Fitting a nanobody to a plasminogen kringle

The kringle domain of plasminogen from Notamacropus eugenii posed a problem of mixed chemistry. Acidic and aromatic side chains shared one site with basic groups, hydrophobic residues and exposed loop backbone, so a binder had to reconcile charge, shape and hydrogen bonding. All structures and binding outcomes here were computational estimates, and none was measured.

The target sequence was: DCKSGNGRNYRGTLSKTKSGITCQKWSDLSPHVPNYAPSKYPDAGLEKNYCRNPDDDVKGPWCYTTNPDIRYEYCDVPEC

The starting nanobody was: EVQLVESGGGLVQPGRSLTLSCAASGFTVSTSIMGWYRQAPGKQRELVAAIRDDELIYIDSVRGRFTISRDNAKNSIYLQMNSLRPEDTALYYCARQGWRDNPSDYRVYWGQGTQVTVSS

A model of the two together, with the target as the first chain:
């Protein structure tokens, strides 16, 4: 349950942001309407509410949050 | 300065229609993810409908009854609500969400809401 590089290929099961907020499911539309959704990016591993890096962000895996005031946040995925 | 001002709510009987309006300033609605949300007393705020990159999105309970639209010249979005039911009673909010790939757009902006009450 660790990442290599930016974590573009991370497929672990961490589902909380670095501040402890539970991630929104990638397939949900609420509270946040995703730009990155499983129907649009089927090969990006956007499974359940797991932290992922579909846009190869240099800061690593992230998720949309279940907090309606915070659209997304990075996850604290350890380096391998 | 981002502002969202909703209007058009009211008290209506079941089966009737209402049109909600949301006038936006401080940003362009056509380049944003725009949505209507609602919150009933004691419940969480939930998405009703959204426009994402010209795609129209509806939750299942309103599909076929509600229509979201955008008027770029007025920088506004609308929610046409037909065949209203008592369970549609809620405070309706207009919201602007940014794109993921713009770090300054992590915040969600909300209007103050407009009340829709559906009862006999």
């Amino acid at each position: 349950d660790c990442k290599s590089g930016n974590g573009r290929n991370y497929r672990g099961t961490l589902s909380k942001t670095k501040s402890g907020i539970t991630c929104q499911k990638w397939s949900d539309l609420s509270p946040h309407v995703p730009n990155y959704a499983p129907s649009k990016y089927p090969d990006a591993g956007l499974e359940k509410n797991y932290c992922r890096n579909p846009d190869d962000d240099v800061k690593g895996p992230w998720c949309y949050t279940t907090n309606p005031d915070i659209r997304y946040e990075y996850c604290d995925v350890p380096e391998c | 300065e981002v502002q969202l001002v909703e209007s058009g709510g009211g008290l209506v009987q079941p089966g009737r229609s209402l049109t909600l309006s949301c006038a936006a300033s401080g940003f362009t609605v056509s380049t944003s993810i725009m949505g209507w949300y609602r919150q009933a007393p004691g419940k969480q705020r939930e998405l009703v409908a959204a426009i994402r990159d010209d795609e129209l999105i509806y939750i299942d309970s309103v599909r076929g009854r509600f229509t979201i639209s955008r008027d770029n010249a007025k920088n506004s979005i609308y929610l046409q609500m037909n065949s209203l039911r008592p369970e549609d009673t809620a405070l309706y909010y207009c919201a602007r969400q940014g794109w993921r790939d713009n770090p300054s757009d992590y915040r969600v902006y909300w209007g103050q809401g407009t009340q829709v009450t559906v009862s006999s």

Numbering ran sequentially along each chain, without an antibody scheme. Each round made substitutions in the baseline, the best binder so far, and was compared with it. Substituted residues always belonged to the binder, and their contact partners to the target.

Round 1 made Y106R in CDR3, where tyrosine lay against target Y72 and paired backbones with R71. The design came out ahead in the prediction and became the baseline. Arginine kept those contacts, so they did not explain the gain, although binder D53 acquired a salt bridge to target K40.

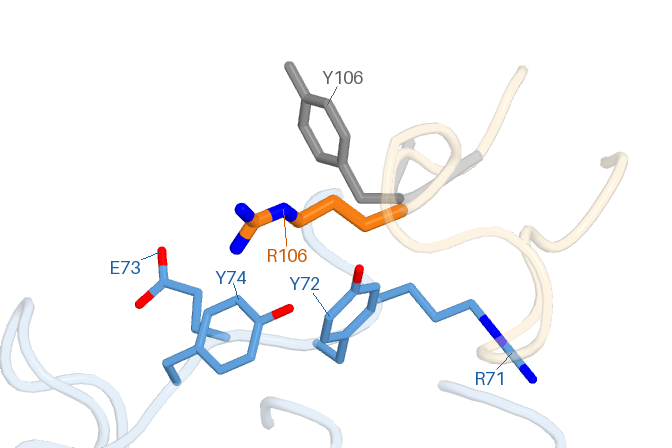
Y106R beside target R71 and Y72, with the old side chain gray, the new one orange and target residues blue. Throughout, dashed lines are the polar contacts of just the one model drawn; the discussion ignores those that don't recur across predictions.

Round 2 tried V108M at a CDR3 valine resting against target R71. The prediction put it behind. Methionine touched H32 and P68 instead, suggesting that the longer side chain could not settle where valine had.

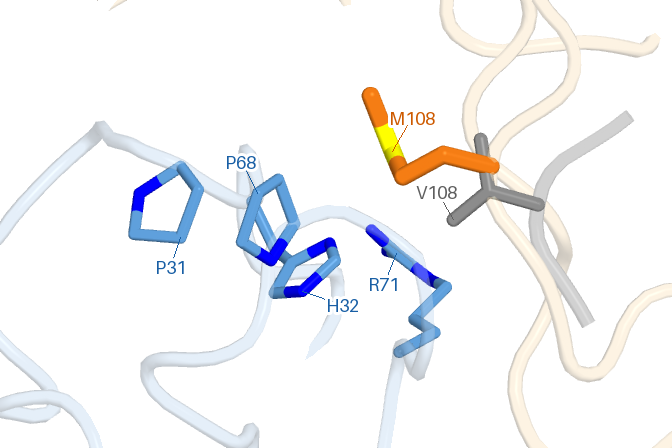
V108M with target H32, P68 and R71.

In round 3, R100V replaced a CDR3 arginine that formed salt bridges with target D55 and D57 amid Y36, W62, Y64 and Y72. The result was about level, and the baseline stayed. Valine made no lasting contact, and a new hydrogen bond from binder R106 to target Y74 hardly explained why the loss cost so little.

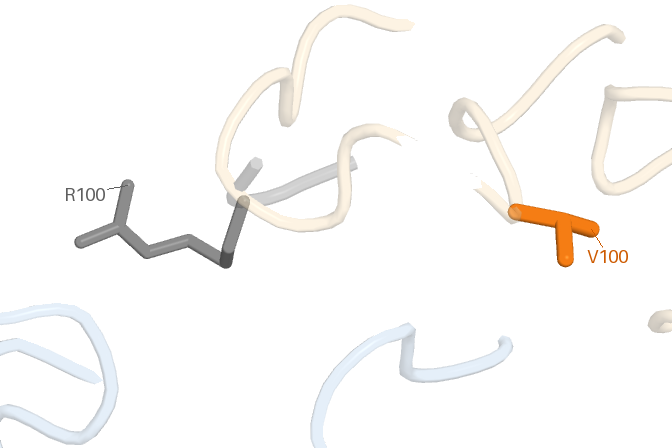
R100V, with the old binder overlaid on the new pose.

Round 4 combined R52V and D53N in CDR2 with D101Y in CDR3. R52 had touched target V33 and hydrogen-bonded to the P34 backbone, D53 had paired with K40, and D101 had grazed Y36. This design probably fell behind. Valine retained V33, the other new residues found no steady partner, and binder E55 took over K40. No substitution could be blamed individually.

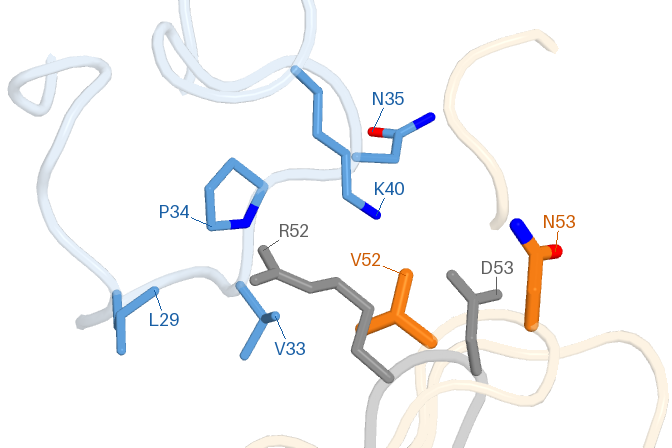
R52V and D53N with target V33, P34 and K40.

Round 5 introduced P103M in CDR3, where the proline backbone hydrogen-bonded to target Y72. The prediction was essentially unchanged, and proline stayed. Methionine preserved the bond and added packing against Y72, apparently to little benefit.

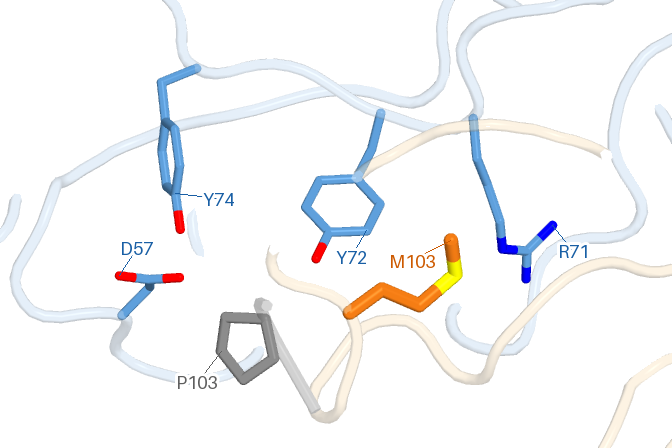
P103M near target D57, Y72 and Y74.

Round 6 made Q97L at a CDR3 glutamine that hydrogen-bonded to target R71. It came out behind. Leucine touched V33 and bonded to R71 through its backbone, but hydrophobic packing seemed a poor exchange for a polar side chain.

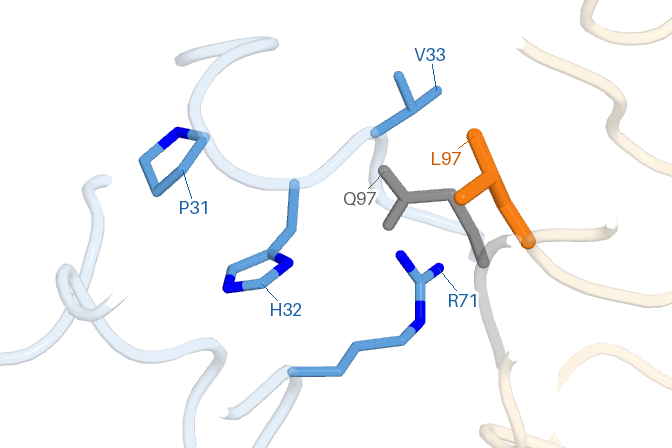
Q97L with target V33 and R71.

Round 7 changed the same partner of target R71 with Q97E. This too trailed the baseline, although glutamate formed a salt bridge with R71 and a hydrogen bond with H32. Stripping water from a charged group may have cost more than the pairing returned.

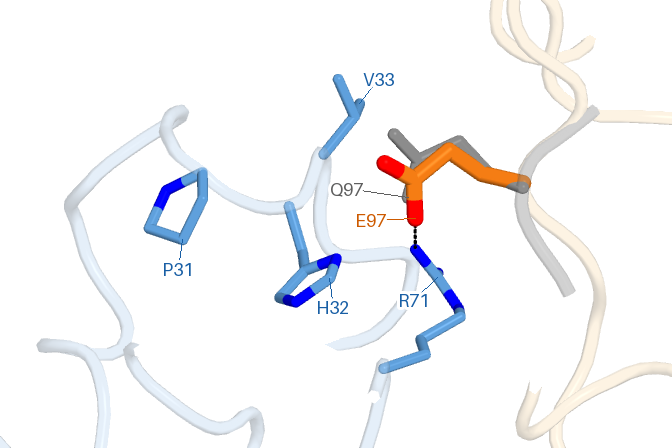
Q97E with target H32 and R71.

In round 8, V108W replaced the valine lying against target R71. The design landed far behind in the prediction. No reliable binding arrangement emerged, plausibly because the large indole ring lacked room.

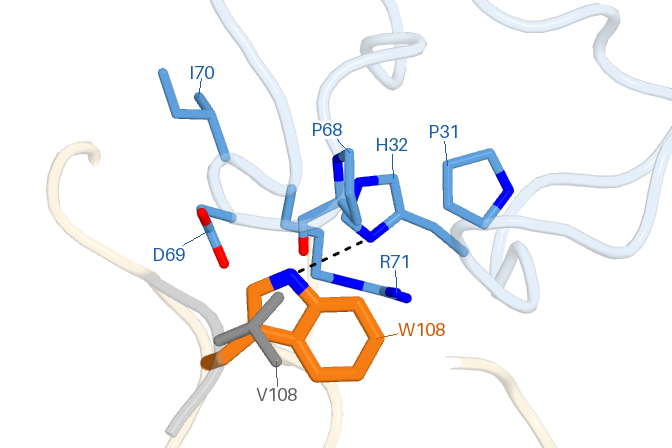
V108W with target H32, P68, D69 and R71.

Round 9 tested P103I at the proline whose backbone bonded to target Y72. It finished behind. Isoleucine held no steady contact; unlike methionine, it branches next to the backbone, which may have disturbed the loop.

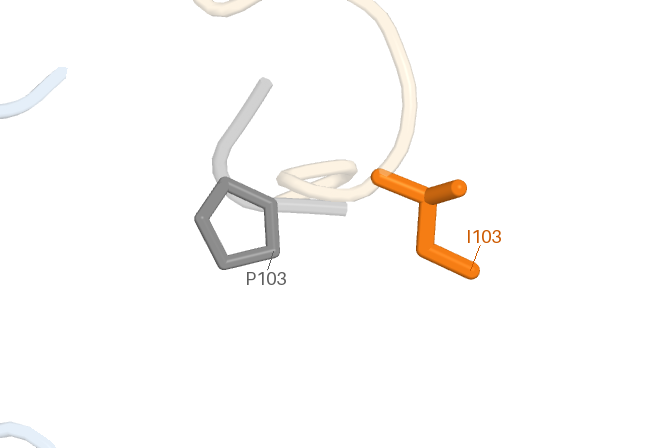
P103I, with the old binder superimposed on the new pose.

Round 10 made R100F, removing the arginine from target D55, D57 and their aromatic neighbors. The prediction placed it behind. Phenylalanine failed to engage the pocket. Since valine had also lost these contacts without penalty, accommodating the rigid ring may have been the difficulty.

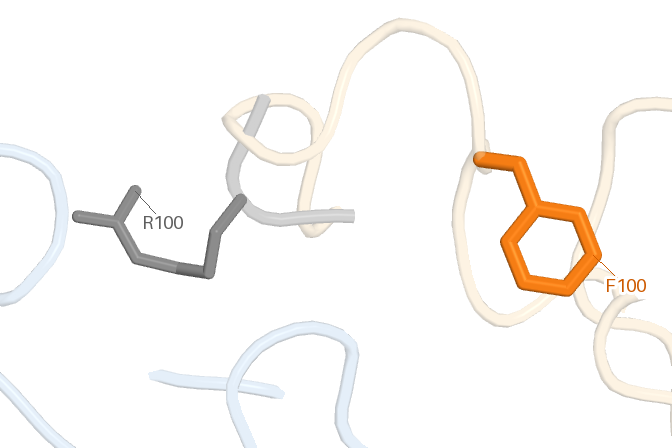
R100F, with the old binder laid over the new pose.

Round 11 joined W99T, R100Y and R106Y in CDR3. W99 had brushed target N35 and R71, R100 had occupied the acidic, aromatic pocket, and R106 had contacted R71 and Y72. Together they came out behind. Threonine grazed Y72, binder Y106 added contact with Y74, and binder Y100 packed widely among the aromatics without the salt bridges. Broad contact did not ensure a gain, though the individual effects remained unresolved.

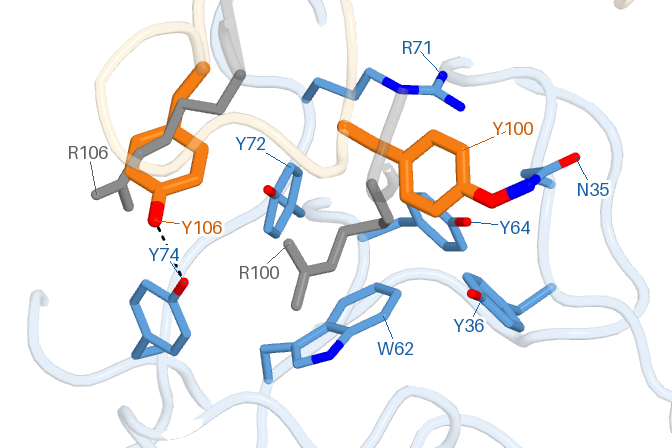
R100Y and R106Y with target W62, Y64, Y72 and Y74.

Round 12 combined D53G, Q97E and R106Y, whose original residues met target K40, R71, and both R71 and Y72, respectively. The design fell behind and could not be placed confidently on the target. Q97E, already unfavorable alone, may have contributed.

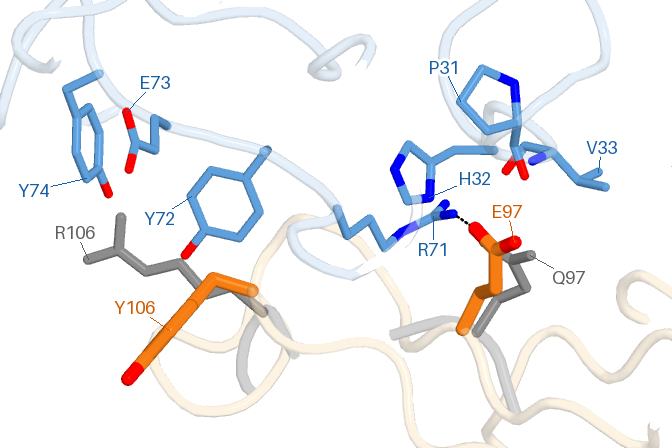
Q97E and R106Y with target H32, R71 and Y72.

Round 13 tried W99N where tryptophan only skimmed target N35 and R71. It ran about even and was not kept. Asparagine made similarly faint contacts, suggesting that the ring contributed little in this baseline.

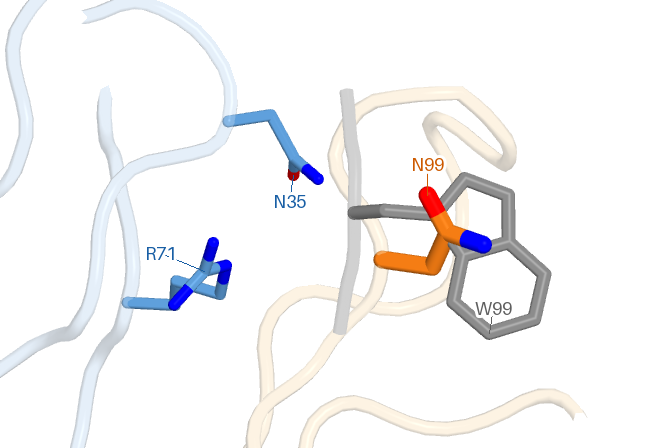
W99N with target N35 and R71.

Round 14 made I33Y in CDR1, where isoleucine nestled against target V33 and N35. The prediction left this design far behind, with no dependable model of the complex. Tyrosine was probably too bulky for that close approach to the target loop.

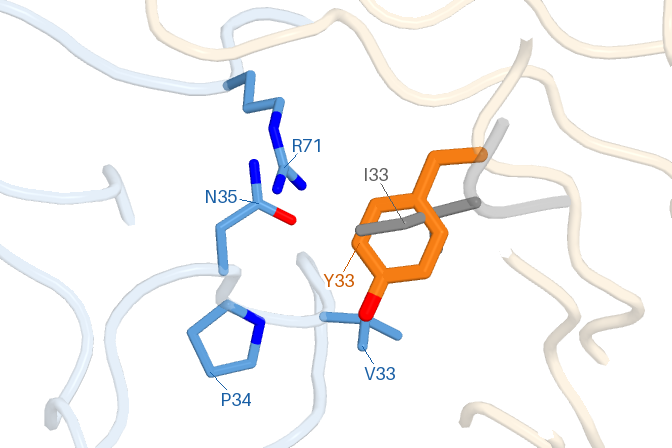
I33Y with target V33, P34 and N35.

Round 15 brought together R52V, N102H and R107Y. R52 had contacted target V33 and the P34 backbone; in CDR3, N102 had no steady partner and R107 grazed D69. The combination came out far ahead and became the baseline. Valine kept V33, histidine brushed Y72, and tyrosine lightly touched D69 and R71. Elsewhere, binder A50 met target V33, binder E55 replaced D53 as the partner of K40, and binder V108 paired backbones with D69. Removing two positive charges may have helped the binder settle near the target's basic groups, but no single substitution could take the credit.

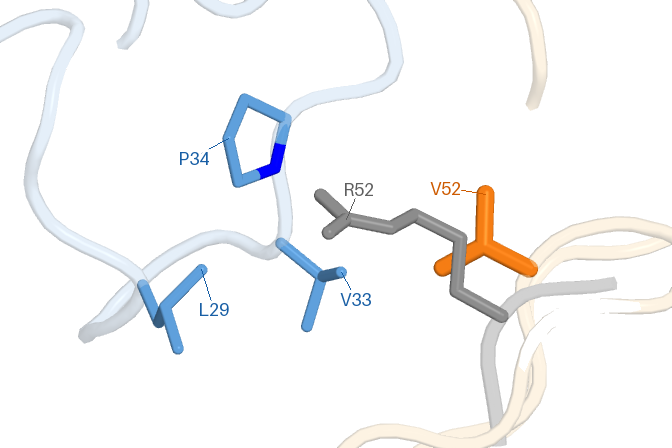
R52V with target L29, V33 and P34.

Round 16 tested R106Y alone, where arginine now paired backbones with target R71, lay against Y72 and formed a salt bridge with E73. The outcome was about level, so arginine stayed. Tyrosine retained the R71 and Y72 contacts, touched I70 and hydrogen-bonded to E73. Arginine's earlier advantage therefore seemed to depend on the surrounding sequence.

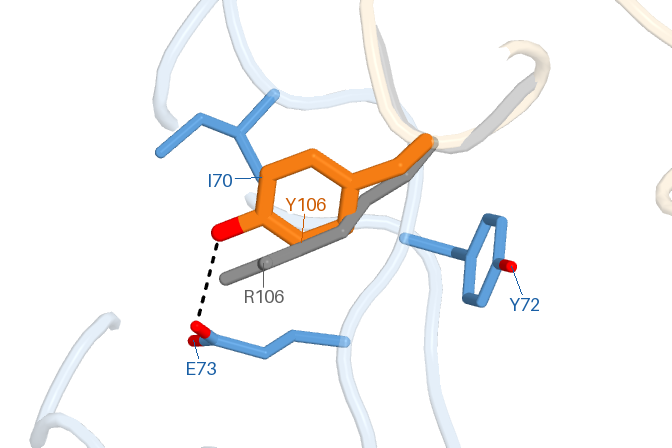
R106Y with target I70, Y72 and E73.

In round 17, Q97S shortened a glutamine that hydrogen-bonded to target R71 and the V33 backbone. The prediction barely moved, and glutamine was retained. Serine still lay against R71 without those bonds. They thus appeared dispensable here, and the earlier penalties may have reflected hydrophobic bulk or charge.

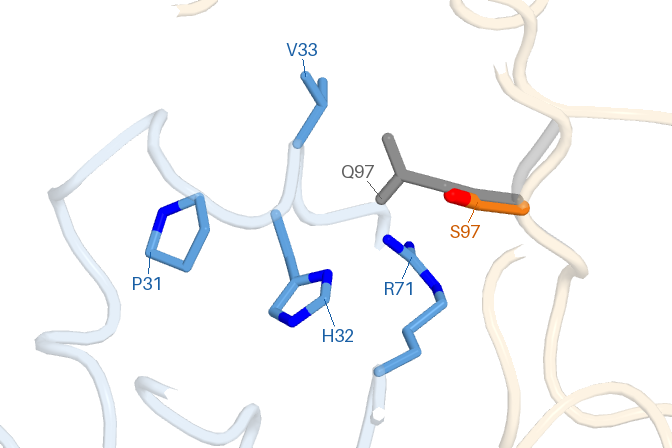
Q97S with target V33 and R71.

Round 18 combined W99N, D101A and V108N. W99 had packed against target N35 and bonded to it through its backbone, D101 had no steady partner, and V108 had touched D69 and R71. This set came out behind. Binder N108 kept the backbone pairing with D69 and added hydrogen bonds to H32 and the P68 backbone, while N99 kept only its backbone bond and alanine stayed unengaged. Lost packing might have outweighed the new bonds, but the cause was not isolated.

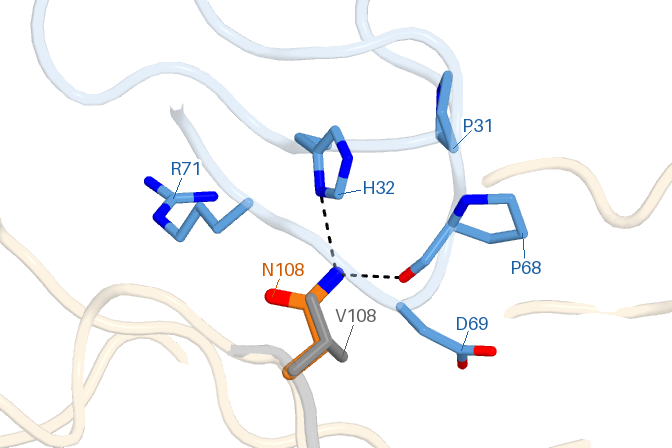
V108N with target H32, P68 and D69.

Round 19 made V108S alone, at the valine that touched target D69 and R71. It came out ahead in the prediction and was carried forward. Serine preserved the backbone pairing with D69 and hydrogen-bonded to H32, while binder framework residue Y37 gained bonds to the backbone of target L29 and V33. A small polar group probably allowed a closer fit where methionine and tryptophan had been too large.

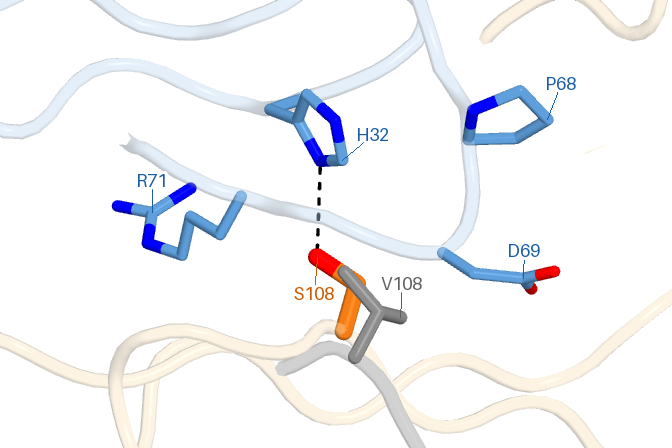
V108S with target H32, D69 and R71.

The best design carried R52V, N102H, Y106R, R107Y and V108S. It finished far ahead of the start in the prediction, with a confidently modelled interface.

Its sequence was: EVQLVESGGGLVQPGRSLTLSCAASGFTVSTSIMGWYRQAPGKQRELVAAIVDDELIYIDSVRGRFTISRDNAKNSIYLQMNSLRPEDTALYYCARQGWRDHPSDRYSYWGQGTQVTVSS

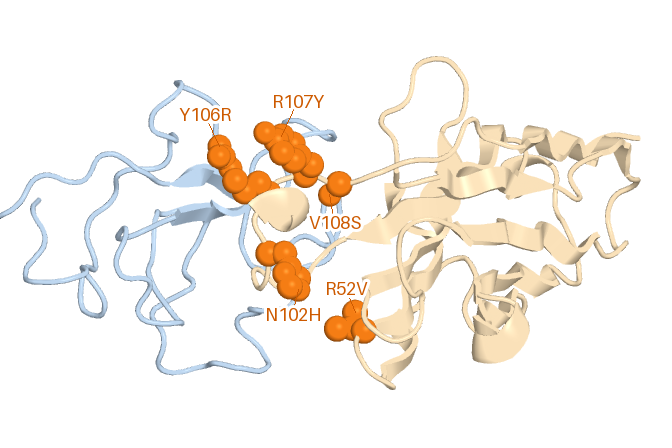
The whole final complex, with the target pale blue, the binder pale orange and side chains that differ from the start as orange spheres.

Overall, the predictions favored compact hydrophobic side chains around target V33, supplied by binder I33, L47 and A50, with Y37 bonding to that loop's backbone and E55 pairing with target K40. In CDR3, they favored backbone pairing from positions 106 and 108 to target R71 and D69, with arginine or, in the later setting, tyrosine at 106 and a small polar serine at 108. A neutral polar residue suited position 97. Arginine at 100 matched the acidic, aromatic pocket, although valine was tolerated, and V52, H102 and Y107 were supported only as a set. The predictions disfavored bulk at binder positions 33 and 108, leucine or glutamate at 97, phenylalanine at 100 and isoleucine at 103.